The target was TPD1 protein homolog 1-like, from Myrtoideae.

Target sequence: MAVFSHRRLVLHGSSSECTNRDISISQSRDSSSSGIPQFIVQIVNTCAAPRCSPSGIHLHCGWFASARVVNPRRFKRLSYDDCLVNGGEALNPSQIVRFTYSNSFMYPLVFKYAKFC

Starting minibinder sequence: MKLKFYLLIDKEDEDHIAGVVAEKEDGGLTIVLGYKKPKLGKPKTKEEFLKLYEKAEKKKYELVEITKEEKEQLKKQYKLKTFPV

Structure prediction before any mutation:
């Protein structure tokens, strides 16, 4: 199990398996933009298991829409509340998928599912 | 007519996607989705298209191939102007 110490991220041997907790999704408003708000999204694999890269990563995204085009190889909506990250390609350890979208509000982008190892 | 499609991406800012370019099987490239279509004559190769577009826009770009399905999804999901092939 995990201890509360610096090995703390969890109860697991960090090298045995990656979980949804290891897919970090962060958003912030791009304060340098004017007009329609822009939001910067970063999706990072923080798993310590270097030979285990999750793929087929999907997020809950509601009716995700953007006034500016988002590179579909980075992020695209497949259907209502189903958005695909990285074109379904594996996200390597410490790899960052980054994109910017524009809308009047920030979409709650939340892990949905992925293929772990 | 068989077409190849490409994202037209700012090399210095990969968040800046200017549109979608179509390439005809016999040559010839043109913007088919985007915000504007500068007058570039009739470039026959990706290299010629980029040279002309970069001169007009004063920025460096690259073409990244996408599928027809991805191009259609962009057309449906974004408010882009459609230009004839």

All structures and effects were computed, not measured, with each effect taken from a comparison of predicted interface scores.

## Variant 1: positions 70 and 80

Glu70→Arg and Leu80→Gln together were expected to reduce affinity sharply from that of the starting design. Glu70, in the binder's second helix, had formed salt bridges with target Arg73 and Lys76, while the loop residue Leu80 had rested against target Val69. The variant could not be placed reliably on the target. Arginine probably brought like charges together, and glutamine put a polar group at a hydrophobic contact.

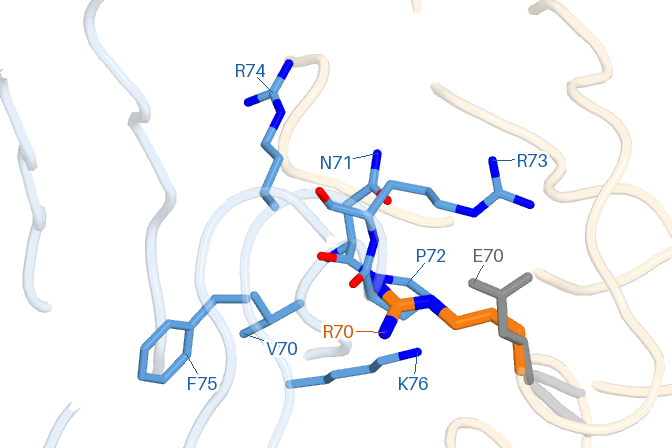
Glu70→Arg overlaid on the earlier pose, with the old side chain gray, the new one orange and target residues, including Arg73 and Lys76, blue. Each close-up shows one of several predicted models, with close polar atoms joined by dashes; only those that persist from model to model count as bonds in the text.

## Variant 2: positions 9 and 80

The pair Ile9→Tyr and Leu80→Glu was far inferior to the start by the score. Ile9, in the binder's first strand, had only grazed target Asn71. No dependable binding mode emerged. A carboxylate is a poor partner for target Val69, although the bulkier tyrosine may also have interfered.

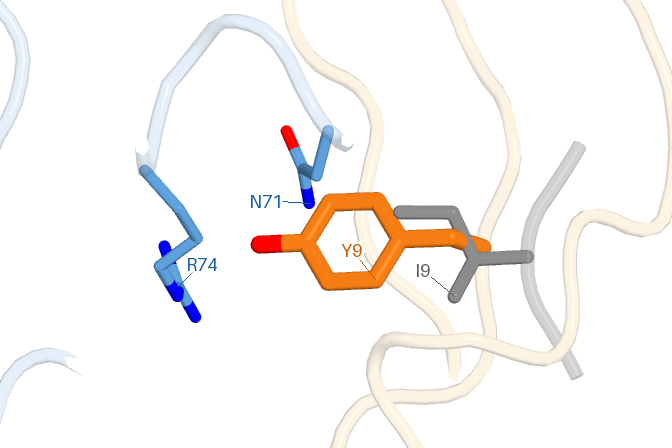
Ile9→Tyr beside target Asn71 and Arg74.

## Variant 3: positions 14 and 80

With Glu14→Ala and Leu80→Tyr, affinity was expected to fall steeply. The binder's loop residue Glu14 had formed a salt bridge with target Arg74, which alanine cannot make. Tyrosine may have been too large for leucine's place against target Val69, but the modelled complex was too uncertain to show this.

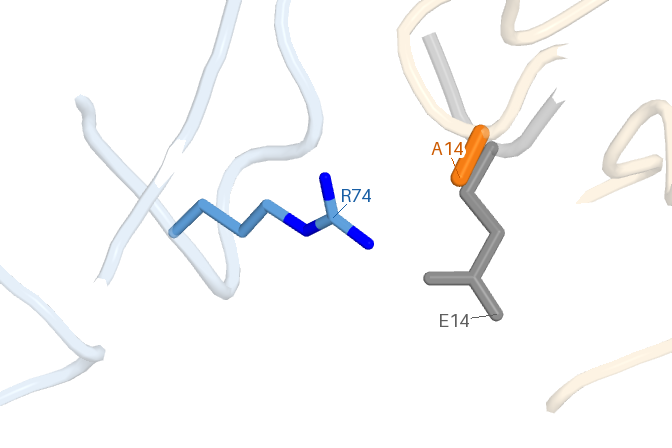
Glu14→Ala overlaid on the earlier pose, near target Arg74.

## Variant 4: positions 17 and 65

Ile17→Lys with Glu65→Ser scored far below the starting design. The binder's loop residue Ile17 had packed against target Val69 and Asn71, and Glu65, in the fourth strand, had made a backbone hydrogen bond to target Arg73. The variant had no clear placement. Since serine retains the backbone groups, the likelier problem was a charged lysine at a nonpolar contact surrounded by arginines.

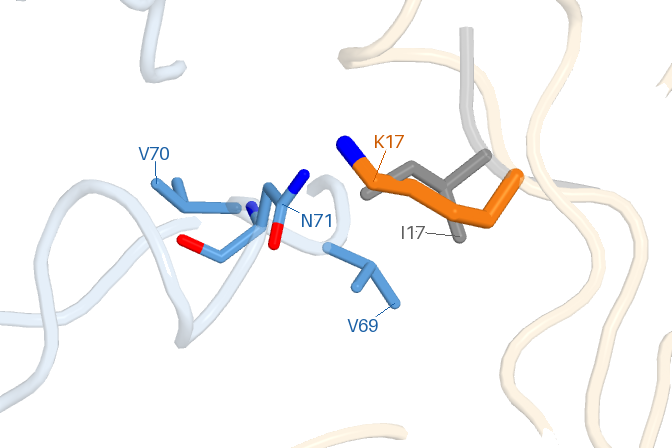
Ile17→Lys with target Val69, Val70 and Asn71.

## Variant 5: positions 67 and 74

Combining Thr67→Lys and Leu74→Phe was expected to reduce affinity greatly. On the binder, the loop residue Thr67 had brushed target Arg73, and Leu74 of the second helix had sat against target Pro72. The prediction no longer settled on a convincing complex. Lysine may have been repelled by the arginine, or the aromatic ring may have crowded the proline.

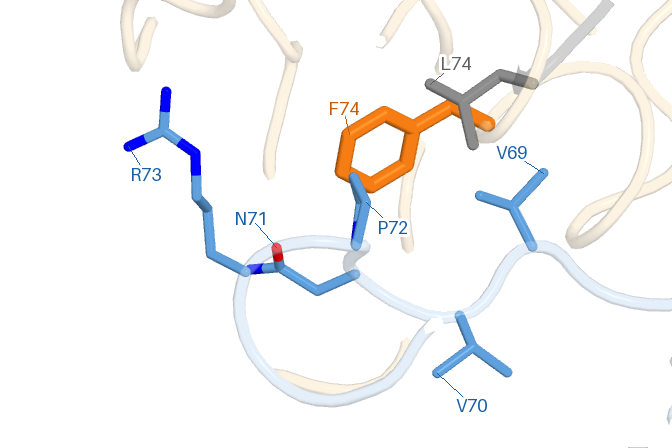
Leu74→Phe overlaid on the earlier pose, with target Val69 through Arg73.

## Variant 6: positions 52 and 83

Leu52→Lys and Phe83→Tyr were expected to enhance affinity, and this variant became the best design so far. Neither position, one in the first helix and one in a loop, had steady target contact before or after. Elsewhere, binder Glu14 and Asp15 gained backbone hydrogen bonds with target Asn71, and binder His16 gained a hydrogen bond to target Arg68. The benefit was presumably indirect and could not be assigned to either mutation.

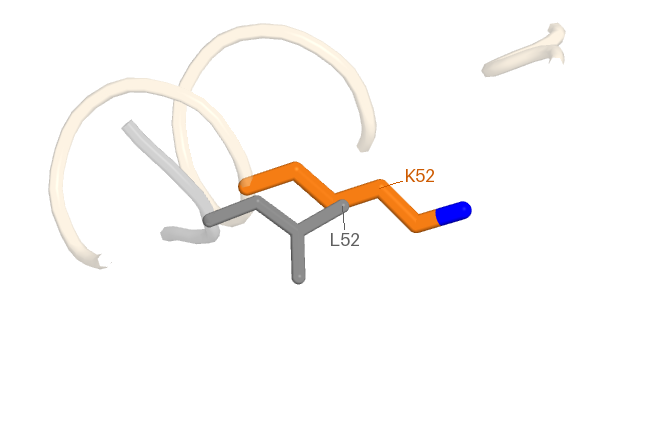
Leu52→Lys, with no target residue close enough to draw.

## Variant 7: positions 7 and 73

Leu7→Gln plus Gln73→Met was far inferior by the score to variant 6. Leu7, in the binder's first strand, had packed against target Pro72, while Gln73 in the second helix had lightly contacted target Lys76 and Leu78. The binder's position became uncertain. A polar amide plausibly suited the proline ring less well than leucine, though methionine could have contributed.

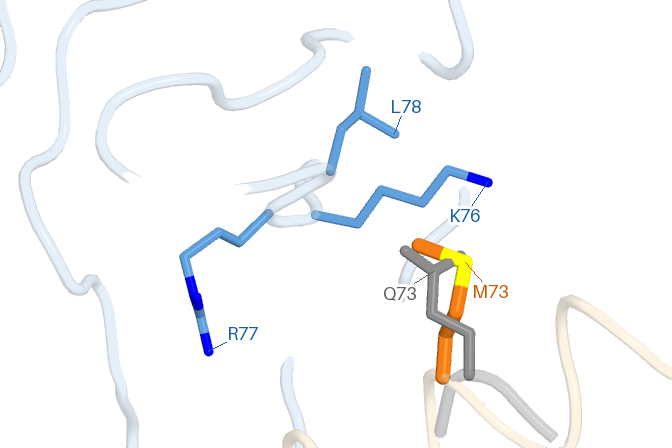
Gln73→Met overlaid on the earlier pose, near target Lys76, Arg77 and Leu78.

## Variant 8: positions 13 and 78

The loop mutations Asp13→Trp and Tyr78→Leu were expected to reduce affinity severely. Binder Asp13 had formed a salt bridge with target Arg68. Binder Tyr78 had lain against target Ser66 and Val69 and hydrogen-bonded to the backbone of target Val70. Neither new side chain could supply the same polar interaction, which may explain why no reliable complex was predicted.

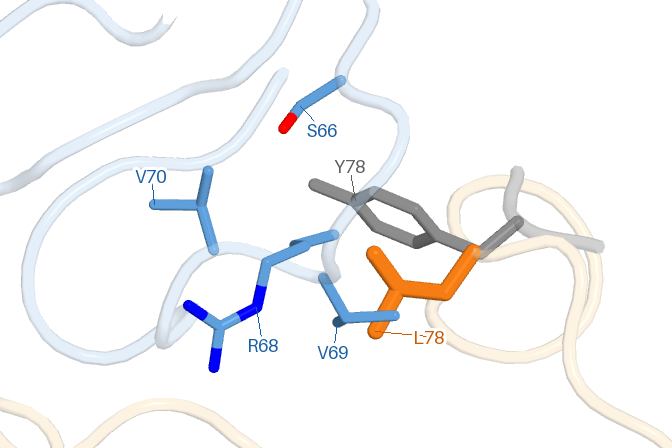
Tyr78→Leu overlaid on the earlier pose, with target Ser66, Arg68, Val69 and Val70.

## Variant 9: positions 26 and 34

Asp26→Asn in a loop and Gly34→Ala in the third strand gave a design inferior by the score to variant 6. Neither site steadily touched the target in either design. Binder Tyr35 moved its hydrogen bond from the backbone of target Val69 to that of Ala67, and binder His16 lost its packing against Val69. These shifts suggested, at most, an indirect cause.

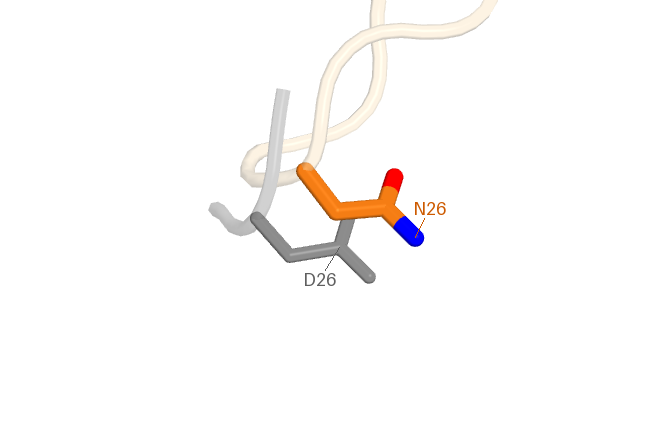
Asp26→Asn, with no target residue within drawing range.

## Variant 10: positions 15 and 35

For Asp15→Glu and Tyr35→Glu, both in loops, a large reduction in affinity was expected. Binder Asp15 had formed salt bridges with target Arg74 and Arg98, packed against Phe99 and paired its backbone with that of Asn71. Binder Tyr35 had hydrogen-bonded to the backbone of target Val69. The new arrangement was unreliable. Position 15 kept its charge, so the extra length may have mattered there, or the loss of tyrosine at 35.

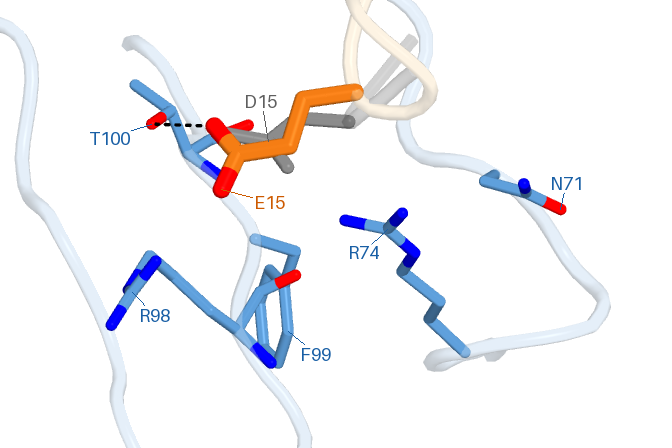
Asp15→Glu among target Asn71, Arg74, Arg98, Phe99 and Thr100.

## Variant 11: positions 7 and 80

Leu7→Trp with Leu80→Ile left expected affinity about unchanged, and variant 6 remained the best design so far. Tryptophan reached target Arg73 as well as Pro72, whereas isoleucine only skimmed target Val69. Binder Leu74 shifted from target Pro72 to Val69, and binder Glu14 lost its salt bridge with target Arg74. Gains and losses apparently balanced, with both mutated sites staying hydrophobic.

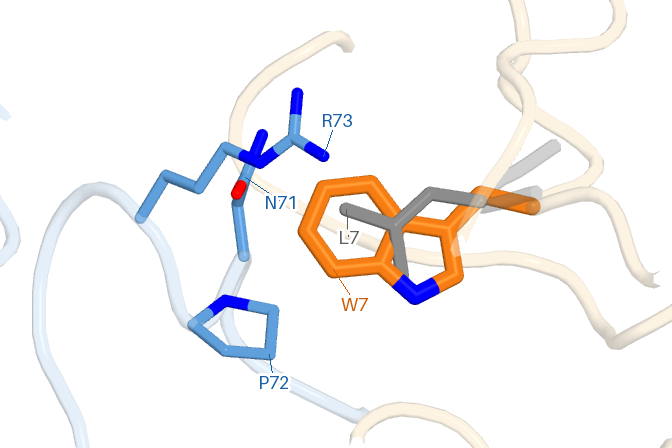
Leu7→Trp beside target Asn71, Pro72 and Arg73.

## Variant 12: positions 58 and 79

Two loop mutations, Lys58→Gly and Lys79→Pro, proved superior by the score and were carried forward. Neither lysine had steadily contacted the target, nor did the glycine, but Pro79 packed against target Ala67. Binder Tyr35 gained a hydrogen bond to that alanine's backbone, and binder Tyr78 added packing against target Val70, while losses included the salt bridge from binder Asp13 to target Arg68. Proline may have steadied its loop, and shedding two positive charges may have suited this basic surface.

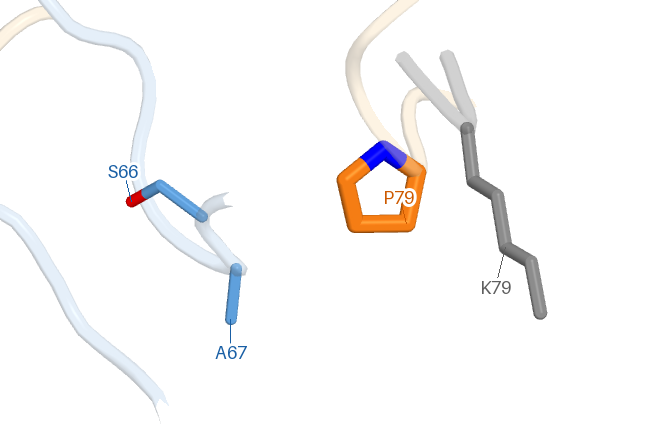
Lys79→Pro next to target Ser66 and Ala67.

## Variant 13: positions 18 and 34

Ala18→Pro and Gly34→Ala were expected to enhance affinity over variant 12, making this the best design so far. Neither site had steady target contact before or after. Binder Tyr35 gained packing against target Val69, and binder Asp15 lost a hydrogen bond to target Thr100, which did not clearly explain the result. Gly34→Ala had also appeared in the inferior variant 9, so its partner or background probably mattered; proline may have stiffened the loop carrying binder Ile17.

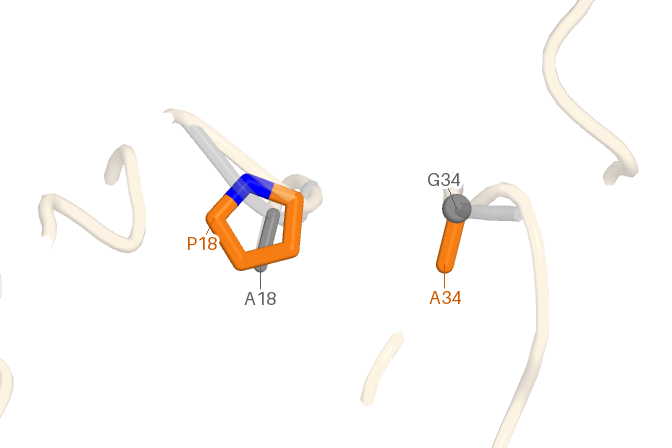
Ala18→Pro and Gly34→Ala, with no target residue near enough to draw.

## Variant 14: positions 7 and 80

Leu7→His and Leu80→Lys made the design far inferior by the score to variant 13. Binder Leu7 had by then only grazed target Asn71 and Pro72, but Leu80 had still packed against target Val69. No trustworthy pose was found. As with glutamine and glutamate, a polar side chain at 80 was a plausible cause, though it was never tested alone.

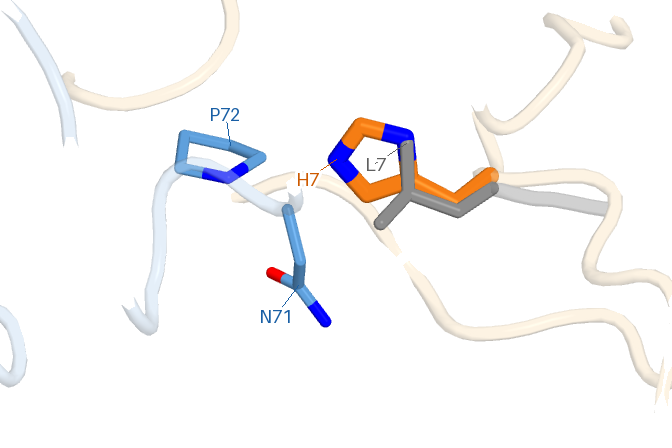
Leu7→His overlaid on the earlier pose, near target Asn71 and Pro72.

## Variant 15: positions 17 and 70

Ile17→Glu together with Glu70→Gln was expected to reduce affinity drastically. Binder Ile17 had rested on target Val69 and Asn71, and Glu70 had packed against target Pro72 and Arg73, forming a salt bridge with the latter. The complex was poorly defined. Both charges had now fared badly at 17, suggesting a need for nonpolar packing, although neutralizing position 70 may also have hurt.

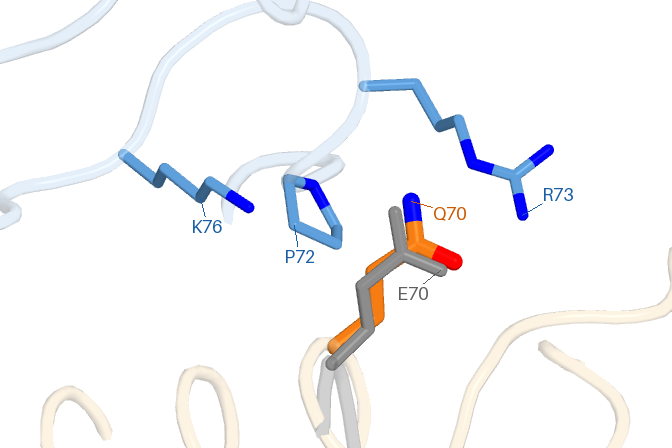
Glu70→Gln overlaid on the earlier pose, with target Pro72, Arg73 and Lys76.

## Variant 16: positions 77 and 79

With Gln77→Glu and Pro79→Lys, the score was far inferior to that of variant 13. Gln77, in the binder's second helix, had packed against target Arg77 and hydrogen-bonded to its backbone. Glutamate formed a salt bridge instead, and cannot donate a hydrogen bond as the amide can. Lys79 lost the proline's contact with target Ala67, and binder Tyr78 stopped packing against target Val70. New salt bridges, here and elsewhere, apparently did not compensate.

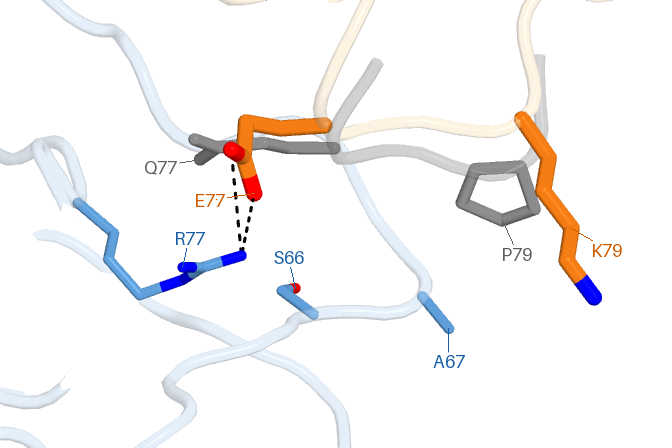
Gln77→Glu and Pro79→Lys with target Ser66, Ala67 and Arg77.

## Variant 17: positions 67 and 74

Thr67→Gln and Leu74→Tyr were expected to reduce affinity by a wide margin. Binder Thr67 had lightly touched target Arg73, and Leu74 had packed against target Pro72. As in variant 5, the binder could not be positioned with confidence. Because the replacement at 67 was neutral this time, aromatic bulk at 74 seemed the likelier shared cause.

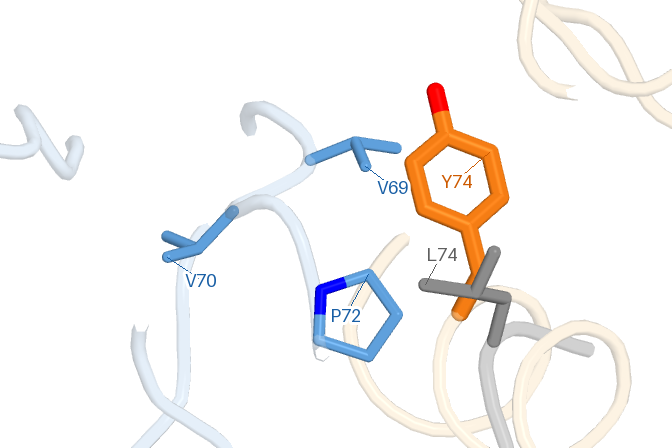
Leu74→Tyr overlaid on the earlier pose, near target Val69, Val70 and Pro72.

## Variant 18: positions 65 and 70

Glu65→Lys with Glu70→Leu was inferior by the score. Binder position 65 lost its backbone hydrogen bond to target Arg73. Leu70 still packed against target Pro72 but gave up both the packing and the salt bridge with Arg73. Removing two acids beside this arginine probably weakened the charge match.

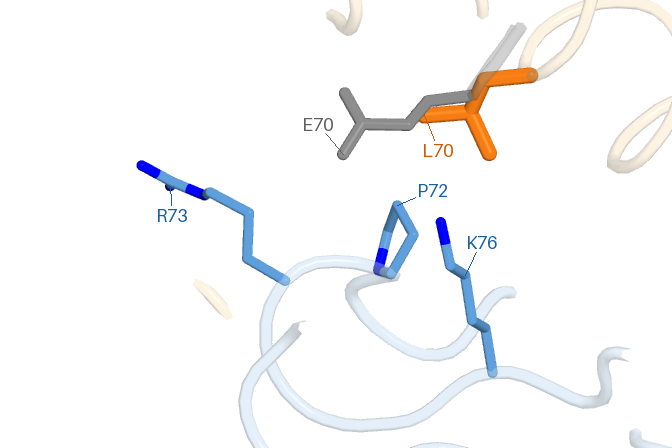
Glu70→Leu beside target Pro72, Arg73 and Lys76.

## Variant 19: positions 77 and 78

Gln77→Asp and Tyr78→Arg were expected to reduce affinity heavily relative to variant 13. The shorter aspartate scarcely reached target Arg77. Binder Tyr78 had spanned target Ser66, Arg68, Val69 and Val70, whereas arginine made no steady contact, perhaps repelled by Arg68. Binder Tyr35 and Pro79 also lost contacts with target Ala67, suggesting that the whole patch had loosened.

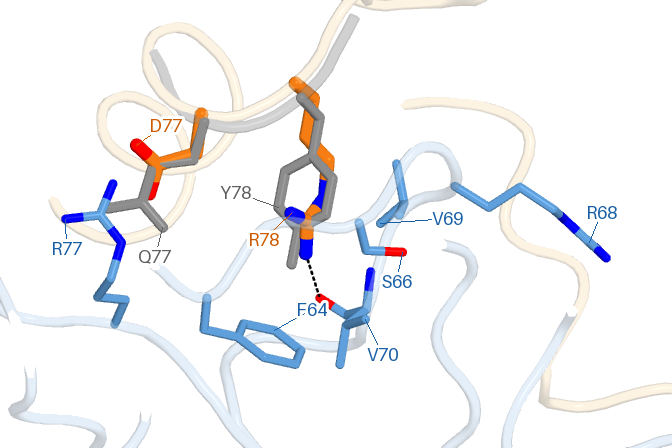
Tyr78→Arg and Gln77→Asp with target residues including Ser66, Arg68, Val69, Val70 and Arg77.

## The best design and what the predictions favored

Variant 13 was the best design overall, far superior to the start by the score. It carried Ala18→Pro, Gly34→Ala, Leu52→Lys, Lys58→Gly, Lys79→Pro and Phe83→Tyr, and its interface was predicted with confidence.

Final sequence: MKLKFYLLIDKEDEDHIPGVVAEKEDGGLTIVLAYKKPKLGKPKTKEEFLKKYEKAEGKKYELVEITKEEKEQLKKQYPLKTYPV

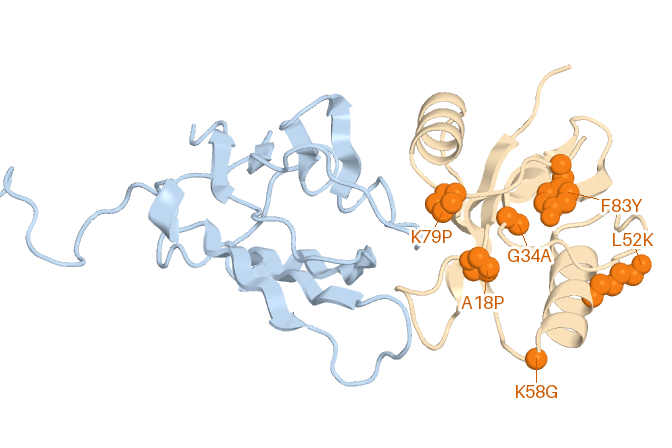
The final complex, with the target pale blue, the binder pale orange and side chains that differ from the start as orange spheres.

The predictions favored a binder that covered the target's loop from Ala67 to Pro72 with largely nonpolar side chains and met the surrounding arginines with acids. On the binder, that meant aliphatic residues at 17 and 80 against target Val69, leucine at 74 against target Pro72, and proline at 79 against target Ala67. Binder Glu14 and Asp15 paired with target Arg74, Asp15 also with target Arg98, and binder Glu70 with target Arg73. Binder Tyr35, Tyr78 and Gln77 each combined packing with hydrogen bonding to the target's backbone.

Mutations always came in pairs, so preferences at single positions remained inferences. The predictions disfavored charge at binder position 17, polar or aromatic residues at 80, aromatic rings at 74, acids at 77, loss of the acid at 70, and the replacements tried for Glu14, Asp15, Tyr35 and Tyr78. Every gain came from leaving these contact residues in place and changing positions that had lacked steady contact with the target.